Student: The target is an anti-sigma factor antagonist, with this sequence: MISHLTQGSLCAHYKGRKMLAEIRQREGIIVIRPTGRMIGAANAELRQQITEELEEHFEAPKVLFNLEAVTRMDSSGLGTLVSAHVTTSRKGGRTALVNAGAHIRNLLVLGRLMTVFETYETEDEAVLAMTAE

The starting binder is this nanobody: QVQLQESGGGLVQAGGSLRLSCAASGSISGAILVGWYRQAPGKLRELVAAIFGGDVTLYADSVKGRFTISRDNAKNTVYLQMNSLKAEDTAVYYCNALLDEDDDPNQYWGQGTQVTVSS

Backbone model:
Amino acid sequence: MISHLTQGSLCAHYKGRKMLAEIRQREGIIVIRPTGRMIGAANAELRQQITEELEEHFEAPKVLFNLEAVTRMDSSGLGTLVSAHVTTSRKGGRTALVNAGAHIRNLLVLGRLMTVFETYETEDEAVLAMTAE
Amino acid sequence: QVQLQESGGGLVQAGGSLRLSCAASGSISGAILVGWYRQAPGKLRELVAAIFGGDVTLYADSVKGRFTISRDNAKNTVYLQMNSLKAEDTAVYYCNALLDEDDDPNQYWGQGTQVTVSS
Repeated sequence: MISHLTQGSLCAHYKGRKMLAEIRQREGIIVIRPTGRMIGAANAELRQQITEELEEHFEAPKVLFNLEAVTRMDSSGLGTLVSAHVTTSRKGGRTALVNAGAHIRNLLVLGRLMTVFETYETEDEAVLAMTAE
Repeated sequence: QVQLQESGGGLVQAGGSLRLSCAASGSISGAILVGWYRQAPGKLRELVAAIFGGDVTLYADSVKGRFTISRDNAKNTVYLQMNSLKAEDTAVYYCNALLDEDDDPNQYWGQGTQVTVSS
């Protein structure tokens, strides 16, 4: 039986697959919180998890990545965030990042991606901005 | 250390096409991103198109459907095919590669190539 996620978030196996990110909703925003290392092969599985979530349920989705629990990111990890942005933008939605560590922020600045991703300091700030009238 | 050299710019009529090339002096197959940026007079340098992790492409909204980024790793070359050019595409186009060498990311920029679109 698929467990219901009513409040907060749980790490659960869905269809025999371990979920690599906590996915929850907050005020109509899809909050995606990856944990651990966003490197190598782990990004393929995470990308698949995110793609399935975005394709099944939302038109003009509002997606927020909370990167507080990400300890390492490589080029494939950055590609995962970009891939989610591309999918979201194609559907008319928007993508934001919060709690990006110094390394991730440096990659965003160097790649001039600060105009691609809305960035905020906290999840509360991001939710306020993404739900503004 | 990698050196990048752009080519293929020039003067073209609106509606026309150009293909930009960026030749790298060394391997860029492991780069975090490779991409094209542009800067018009009096404006900030902006992303046009980039390839992340070897396969994910991102385009600025203003060029989607008209521009295509690609690369040939065997030739260490990145391309930007620009179709249906508009006057607002006039800018200096720069190639960029971002490499994360031993957790120390470094950017390499080319010298730029001028693209001028006349109406």

Tutor: Every structure and effect on binding discussed here is computed, not measured.

Student: Numbering straight along each chain, the first round is L33→M in the binder's CDR1. What happens?

Tutor: L33 only grazes target G111. The substitution is expected to hurt, so the starting design remains our template, the design each round builds on. Methionine rests against G111 and binder I32 gains target L78, but binder P105 loses target H103. These contacts do not clearly explain the setback.

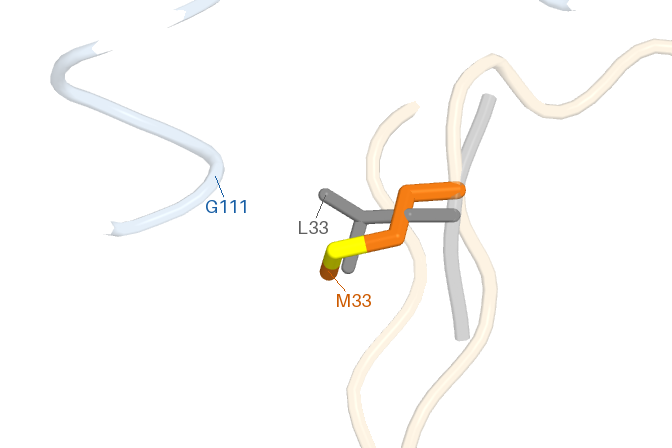
L33→M beside target G111, with the old side chain gray, the new one orange and the target blue. These views use one predicted model apiece and draw its polar contacts as dashes; only those that persist from model to model count as bonds in the text.

Student: What about D55→Y + D100→L + D103→L?

Tutor: D55 in CDR2 forms a salt bridge with target R47. In CDR3, D100 brushes target H103 and D103 pairs with target R72. This combination is expected to hurt badly, and the binder cannot be placed reliably. Removing both salt bridges may contribute, but no single substitution can be blamed.

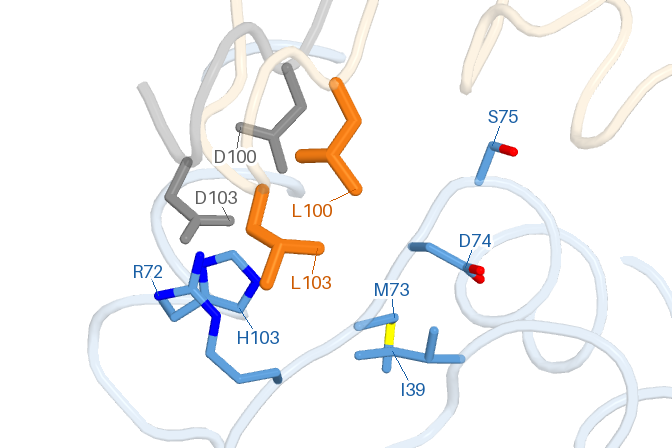
D100→L + D103→L, with target residues including R72, D74 and H103.

Student: And D55→Y alone?

Tutor: This gives up the salt bridge to target R47, and it is expected to hurt. Tyrosine lies against target R47 and G79, hydrogen bonding to R47 and the backbone of S76, G79 and T80. Perhaps accommodating a bulky ring here costs more than those bonds return.

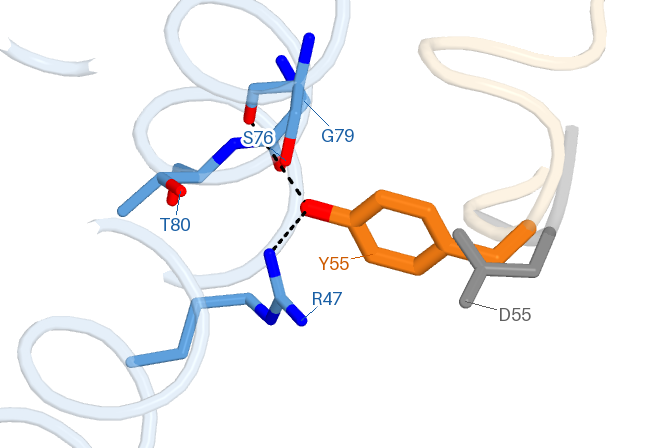
D55→Y among target R47, S76, G79 and T80.

Student: How does I32→L + D100→E + D104→E fare?

Tutor: I32 in CDR1 sits against target S75, D100 grazes target H103, and D104 in CDR3 has no lasting contact. Together the substitutions are expected to help, and they enter the template. L32 reaches target D74 as well as S75, E100 skims target R72, M73 and H103, and E104 stays free. Binder V56 gains target R47, while P105 loses H103. Leucine may fit better while the glutamates preserve the charge, but their contributions are not separated.

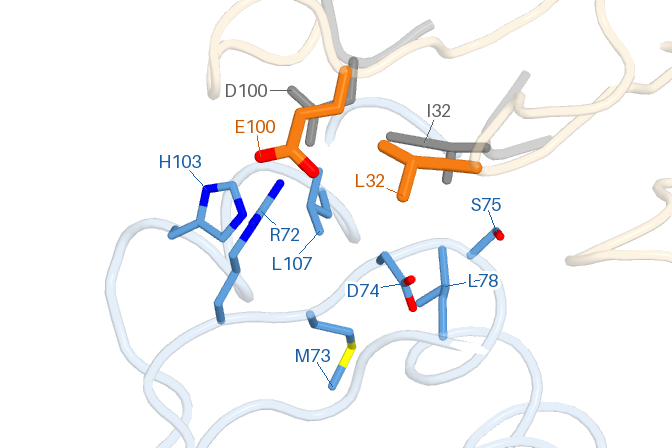
I32→L + D100→E near target R72, M73, D74, S75 and H103.

Student: What comes of L32→F + L33→V + D55→G + V56→I?

Tutor: On the target, L32 contacts D74 and S75, L33 brushes G111, D55 pairs with R47, and V56 in CDR2 meets R47, V82 and S83. The set is expected to hurt. F32 adds target L107, V33 and G55 make no stable contact, and I56 trades R47 for target G79. Binder Q107 also loses its hydrogen bond to the backbone of target L110. The larger side chains might shift how the binder sits.

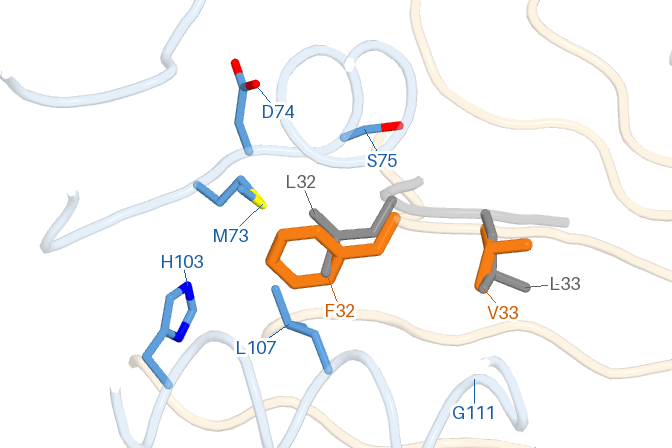
L32→F + L33→V, with target D74, S75, L107 and G111.

Student: Suppose the only substitution is D55→G.

Tutor: Again the salt bridge to target R47 goes. This is expected to help, and G55 joins the template. Glycine has no steady contact itself, but the backbones of binder A31 and L32 now hydrogen bond to target S75, and binder F52 gains target G79. A small, flexible residue probably lets the neighboring loops settle in a way that aspartate and tyrosine do not. It also suggests that the previous round's trouble involves the other substitutions.

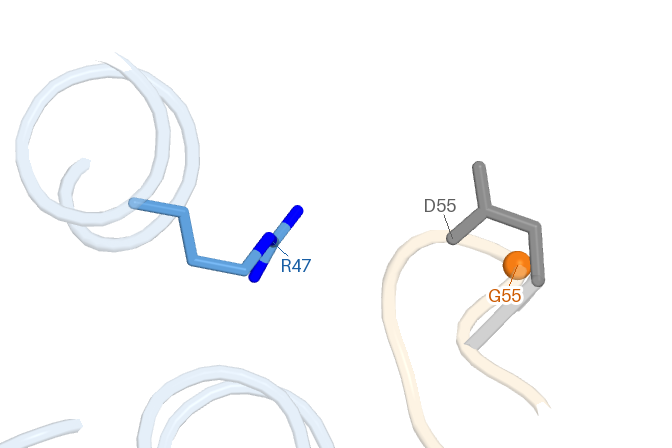
D55→G beside target R47.

Student: Next is L33→V + G53→H + T57→S.

Tutor: L33 lightly touches target G111 and L113. In CDR2, G53 hydrogen bonds through its backbone to target S75, and T57 skims target V82 and V86. These substitutions are expected to hurt severely, and no dependable bound arrangement emerges. Histidine could crowd the close backbone approach to S75, although this round does not isolate it.

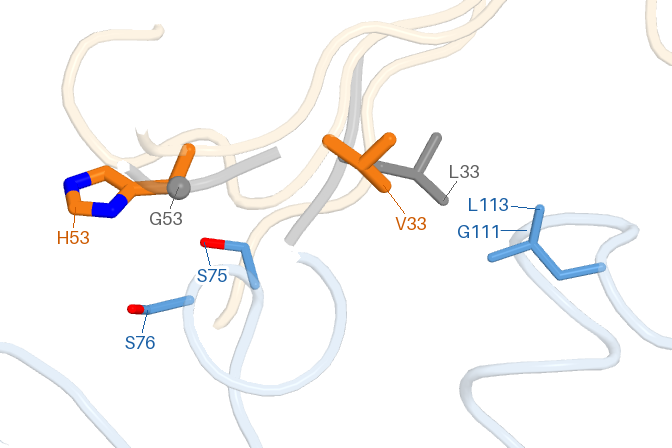
G53→H + L33→V, with target S75, S76, G111 and L113.

Student: What does L33→M do on the current template?

Tutor: L33 sits at the edge of contact with target G111 and L113. This time methionine is expected to make little difference, so the template keeps leucine. M33 lies more fully against both residues without evident benefit. Compared with the first round, this shows that a substitution's effect can depend on the surrounding sequence.

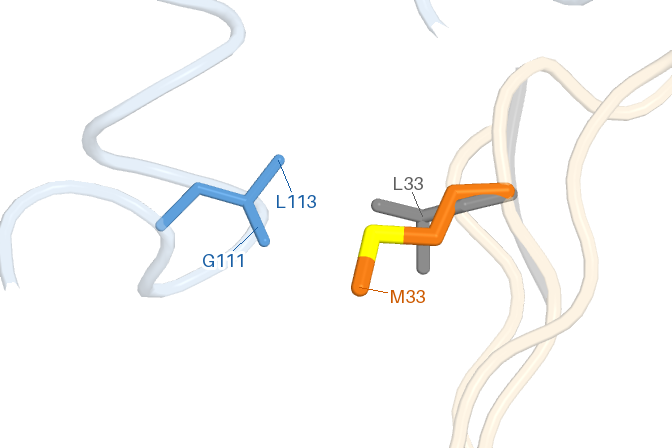
L33→M next to target G111 and L113.

Student: And L33→M + V34→L + L99→M + Q107→N?

Tutor: L33 has those same faint contacts, while V34 in CDR1 and L99 in CDR3 have no persistent ones. Q107 in CDR3 leans on target L110 and hydrogen bonds to its backbone. The combination is expected to help, and all four are carried forward. M33 rests on target G111, and the shorter N107 keeps the hydrogen bond without leaning on L110. Binder Y37 loses its bond to the G111 backbone. The contacts do not account for the gain; positions 34 and 99 might influence loop shape.

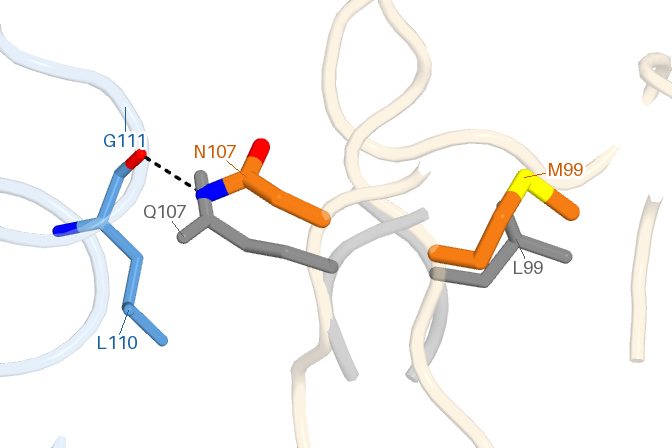
Q107→N + L99→M, with target L110 and G111.

Student: How about L32→I + M33→L + E104→T + P105→A?

Tutor: L32 contacts target D74 and bonds through its backbone to S75, M33 meets target G111, and E104 is free. P105 in CDR3 lies against target L107 and L110. This round is expected to hurt. I32 keeps the bond but loses D74, L33 still meets G111, T104 stays free, and A105 only brushes the two leucines. Looser packing at several places is a plausible cause.

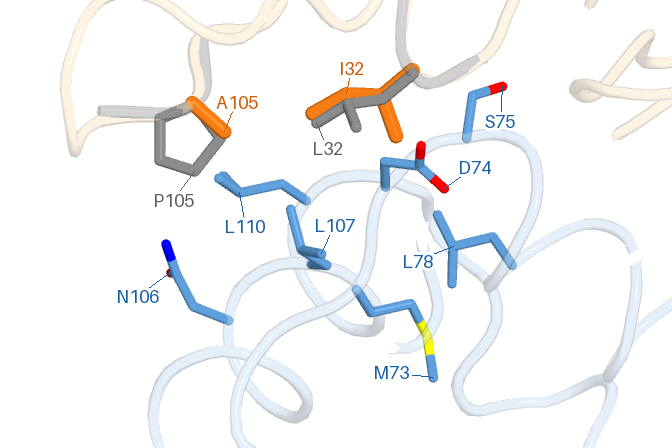
L32→I + P105→A near target D74, S75, L107 and L110.

Student: What if P105→A is made by itself?

Tutor: That removes the proline ring from against target L107 and L110. It is expected to neither help nor hurt appreciably, and the template retains proline. Alanine scarcely reaches either leucine, so this contact seems dispensable, and its loss alone does not explain the previous round.

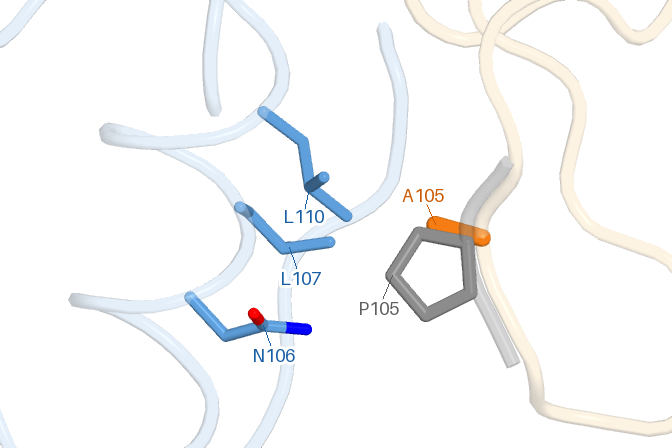
P105→A beside target N106, L107 and L110.

Student: What is the prediction for L58→E?

Tutor: L58, in CDR2, rests on V82 in a target helix. Glutamate here is expected to hurt a great deal. It makes only glancing contact with target V82, H85 and V116. The likely problem is that a carboxylate, which prefers water or a positive partner, replaces a hydrophobic contact on a largely nonpolar patch.

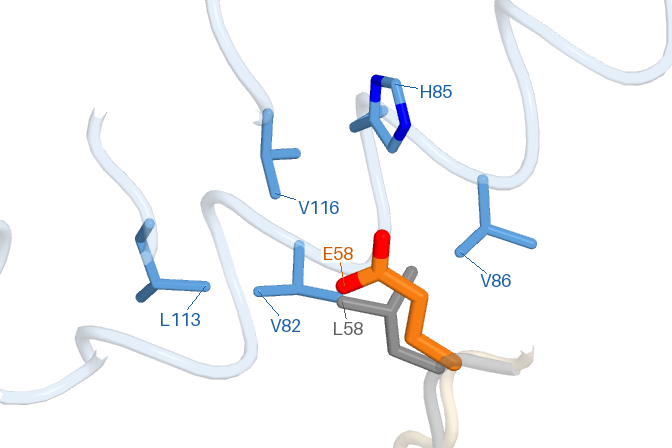
L58→E among target V82, H85, V86, L113 and V116.

Student: Then L32→V + V56→E + T57→N + L98→I?

Tutor: On the target, L32 engages D74 and S75, V56 covers R47, G79, V82 and S83, and T57 grazes V82 and V86. L98 in CDR3 sits on target L110. The four together are expected to hurt greatly. E56 retains only S83, V32 loses D74, N57 merely brushes V86, and I98 keeps L110. Binder A31 also loses its bond to S75. Another charge near V82 may be responsible, echoing L58→E, but the other substitutions could share the blame.

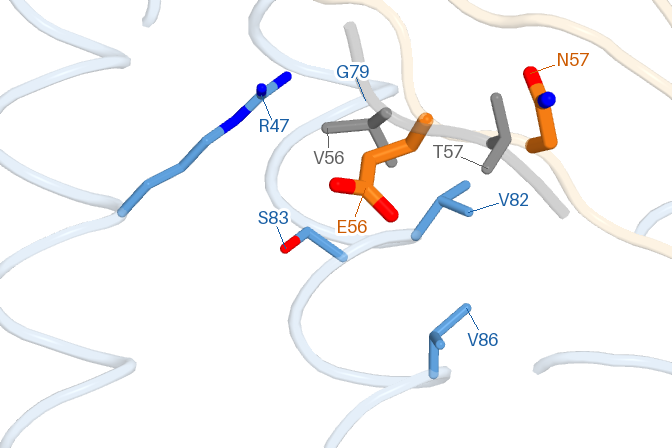
V56→E + T57→N, with target R47, G79, V82, S83 and V86.

Student: Where does L32→P + G53→E + L58→F + D103→N lead?

Tutor: L32 touches target D74, the L32 and G53 backbones bond to target S75, L58 meets target V82, and D103 pairs with target R72. This set is expected to hurt substantially. The backbone bonds from binder positions 31, 32 and 53 to S75 all disappear. F58 reaches target V116 as well as V82, and N103 replaces the salt bridge with a hydrogen bond. Proline lacks a backbone NH, and glutamate needs more room than glycine, so disruption around S75 is a reasonable guess.

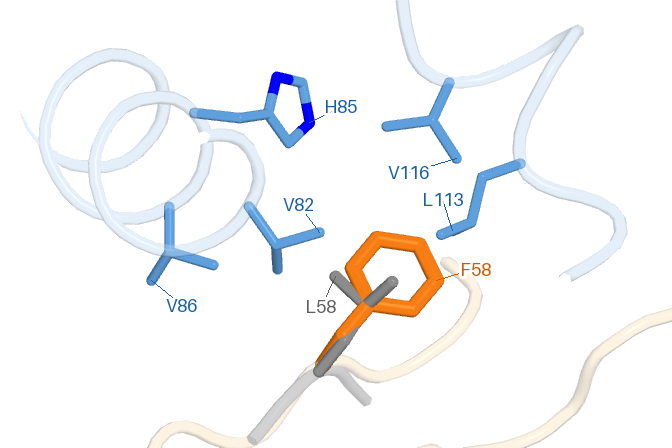
L58→F among target V82, H85, V86, L113 and V116.

Student: And F52→W?

Tutor: F52 in CDR2 nestles against target L78, G79, V82 and L113. Tryptophan is expected to leave binding about the same, so phenylalanine stays. W52 contacts the same residues. Binder Y37, N96 and N107 gain hydrogen bonds to target R112, while binder L58 loses V82. The patch appears to accept either aromatic ring, with gains and losses perhaps cancelling.

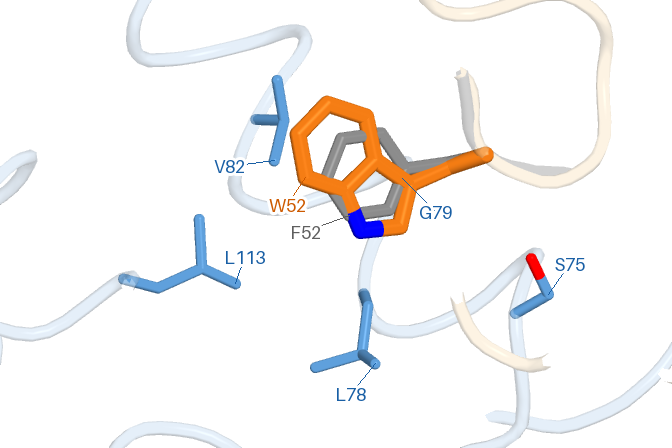
F52→W with target S75, L78, G79, V82 and L113.

Student: Which design comes out best overall?

Tutor: It is the template from the ninth round, carrying I32→L + L33→M + V34→L + D55→G + L99→M + D100→E + D104→E + Q107→N. It is predicted to bind far better than the starting design, and its interface is modelled with confidence.

Its sequence is: QVQLQESGGGLVQAGGSLRLSCAASGSISGALMLGWYRQAPGKLRELVAAIFGGGVTLYADSVKGRFTISRDNAKNTVYLQMNSLKAEDTAVYYCNALMEEDDEPNNYWGQGTQVTVSS

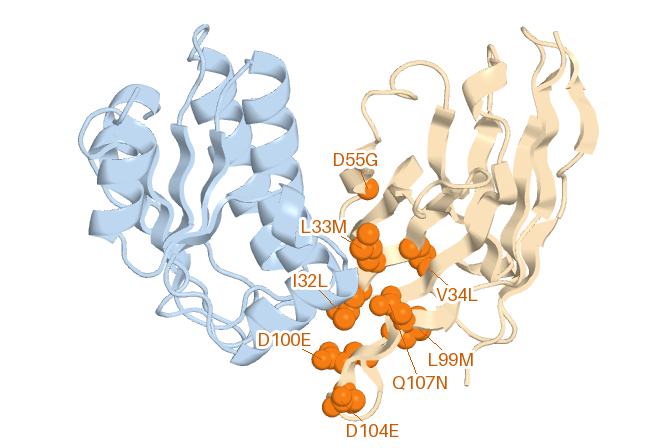
The whole final complex, with the target pale blue, the binder pale orange and side chains that differ from the start as orange spheres.

Student: So what does this target want from a binder?

Tutor: The predictions favor a hydrophobic CDR2 face against target L78, G79, V82 and L113, with an aromatic ring at binder position 52 and nonpolar side chains such as valine at 56 and leucine at 58. They also favor backbone hydrogen bonds from binder positions 31, 32 and 53 to target S75, with leucine at 32 and glycine at 53 and 55. Only the glycine at 55 is shown to be a predicted gain on its own.

Around that core, binder M33 meets target G111, L98 and N107 engage target L110, and the acidic D103 pairs with target R72. The framework aromatics Y37 and W109 lie against target R112. Binder position 105 accepts proline or alanine.

The predictions argue against glutamate at 58 and tyrosine at 55. Less certainly, because the evidence comes from combined substitutions, they discourage charge at 56, large side chains at 53, proline at 32 and loss of the acid at 103. Extra contacts alone are a poor guide to better predicted binding.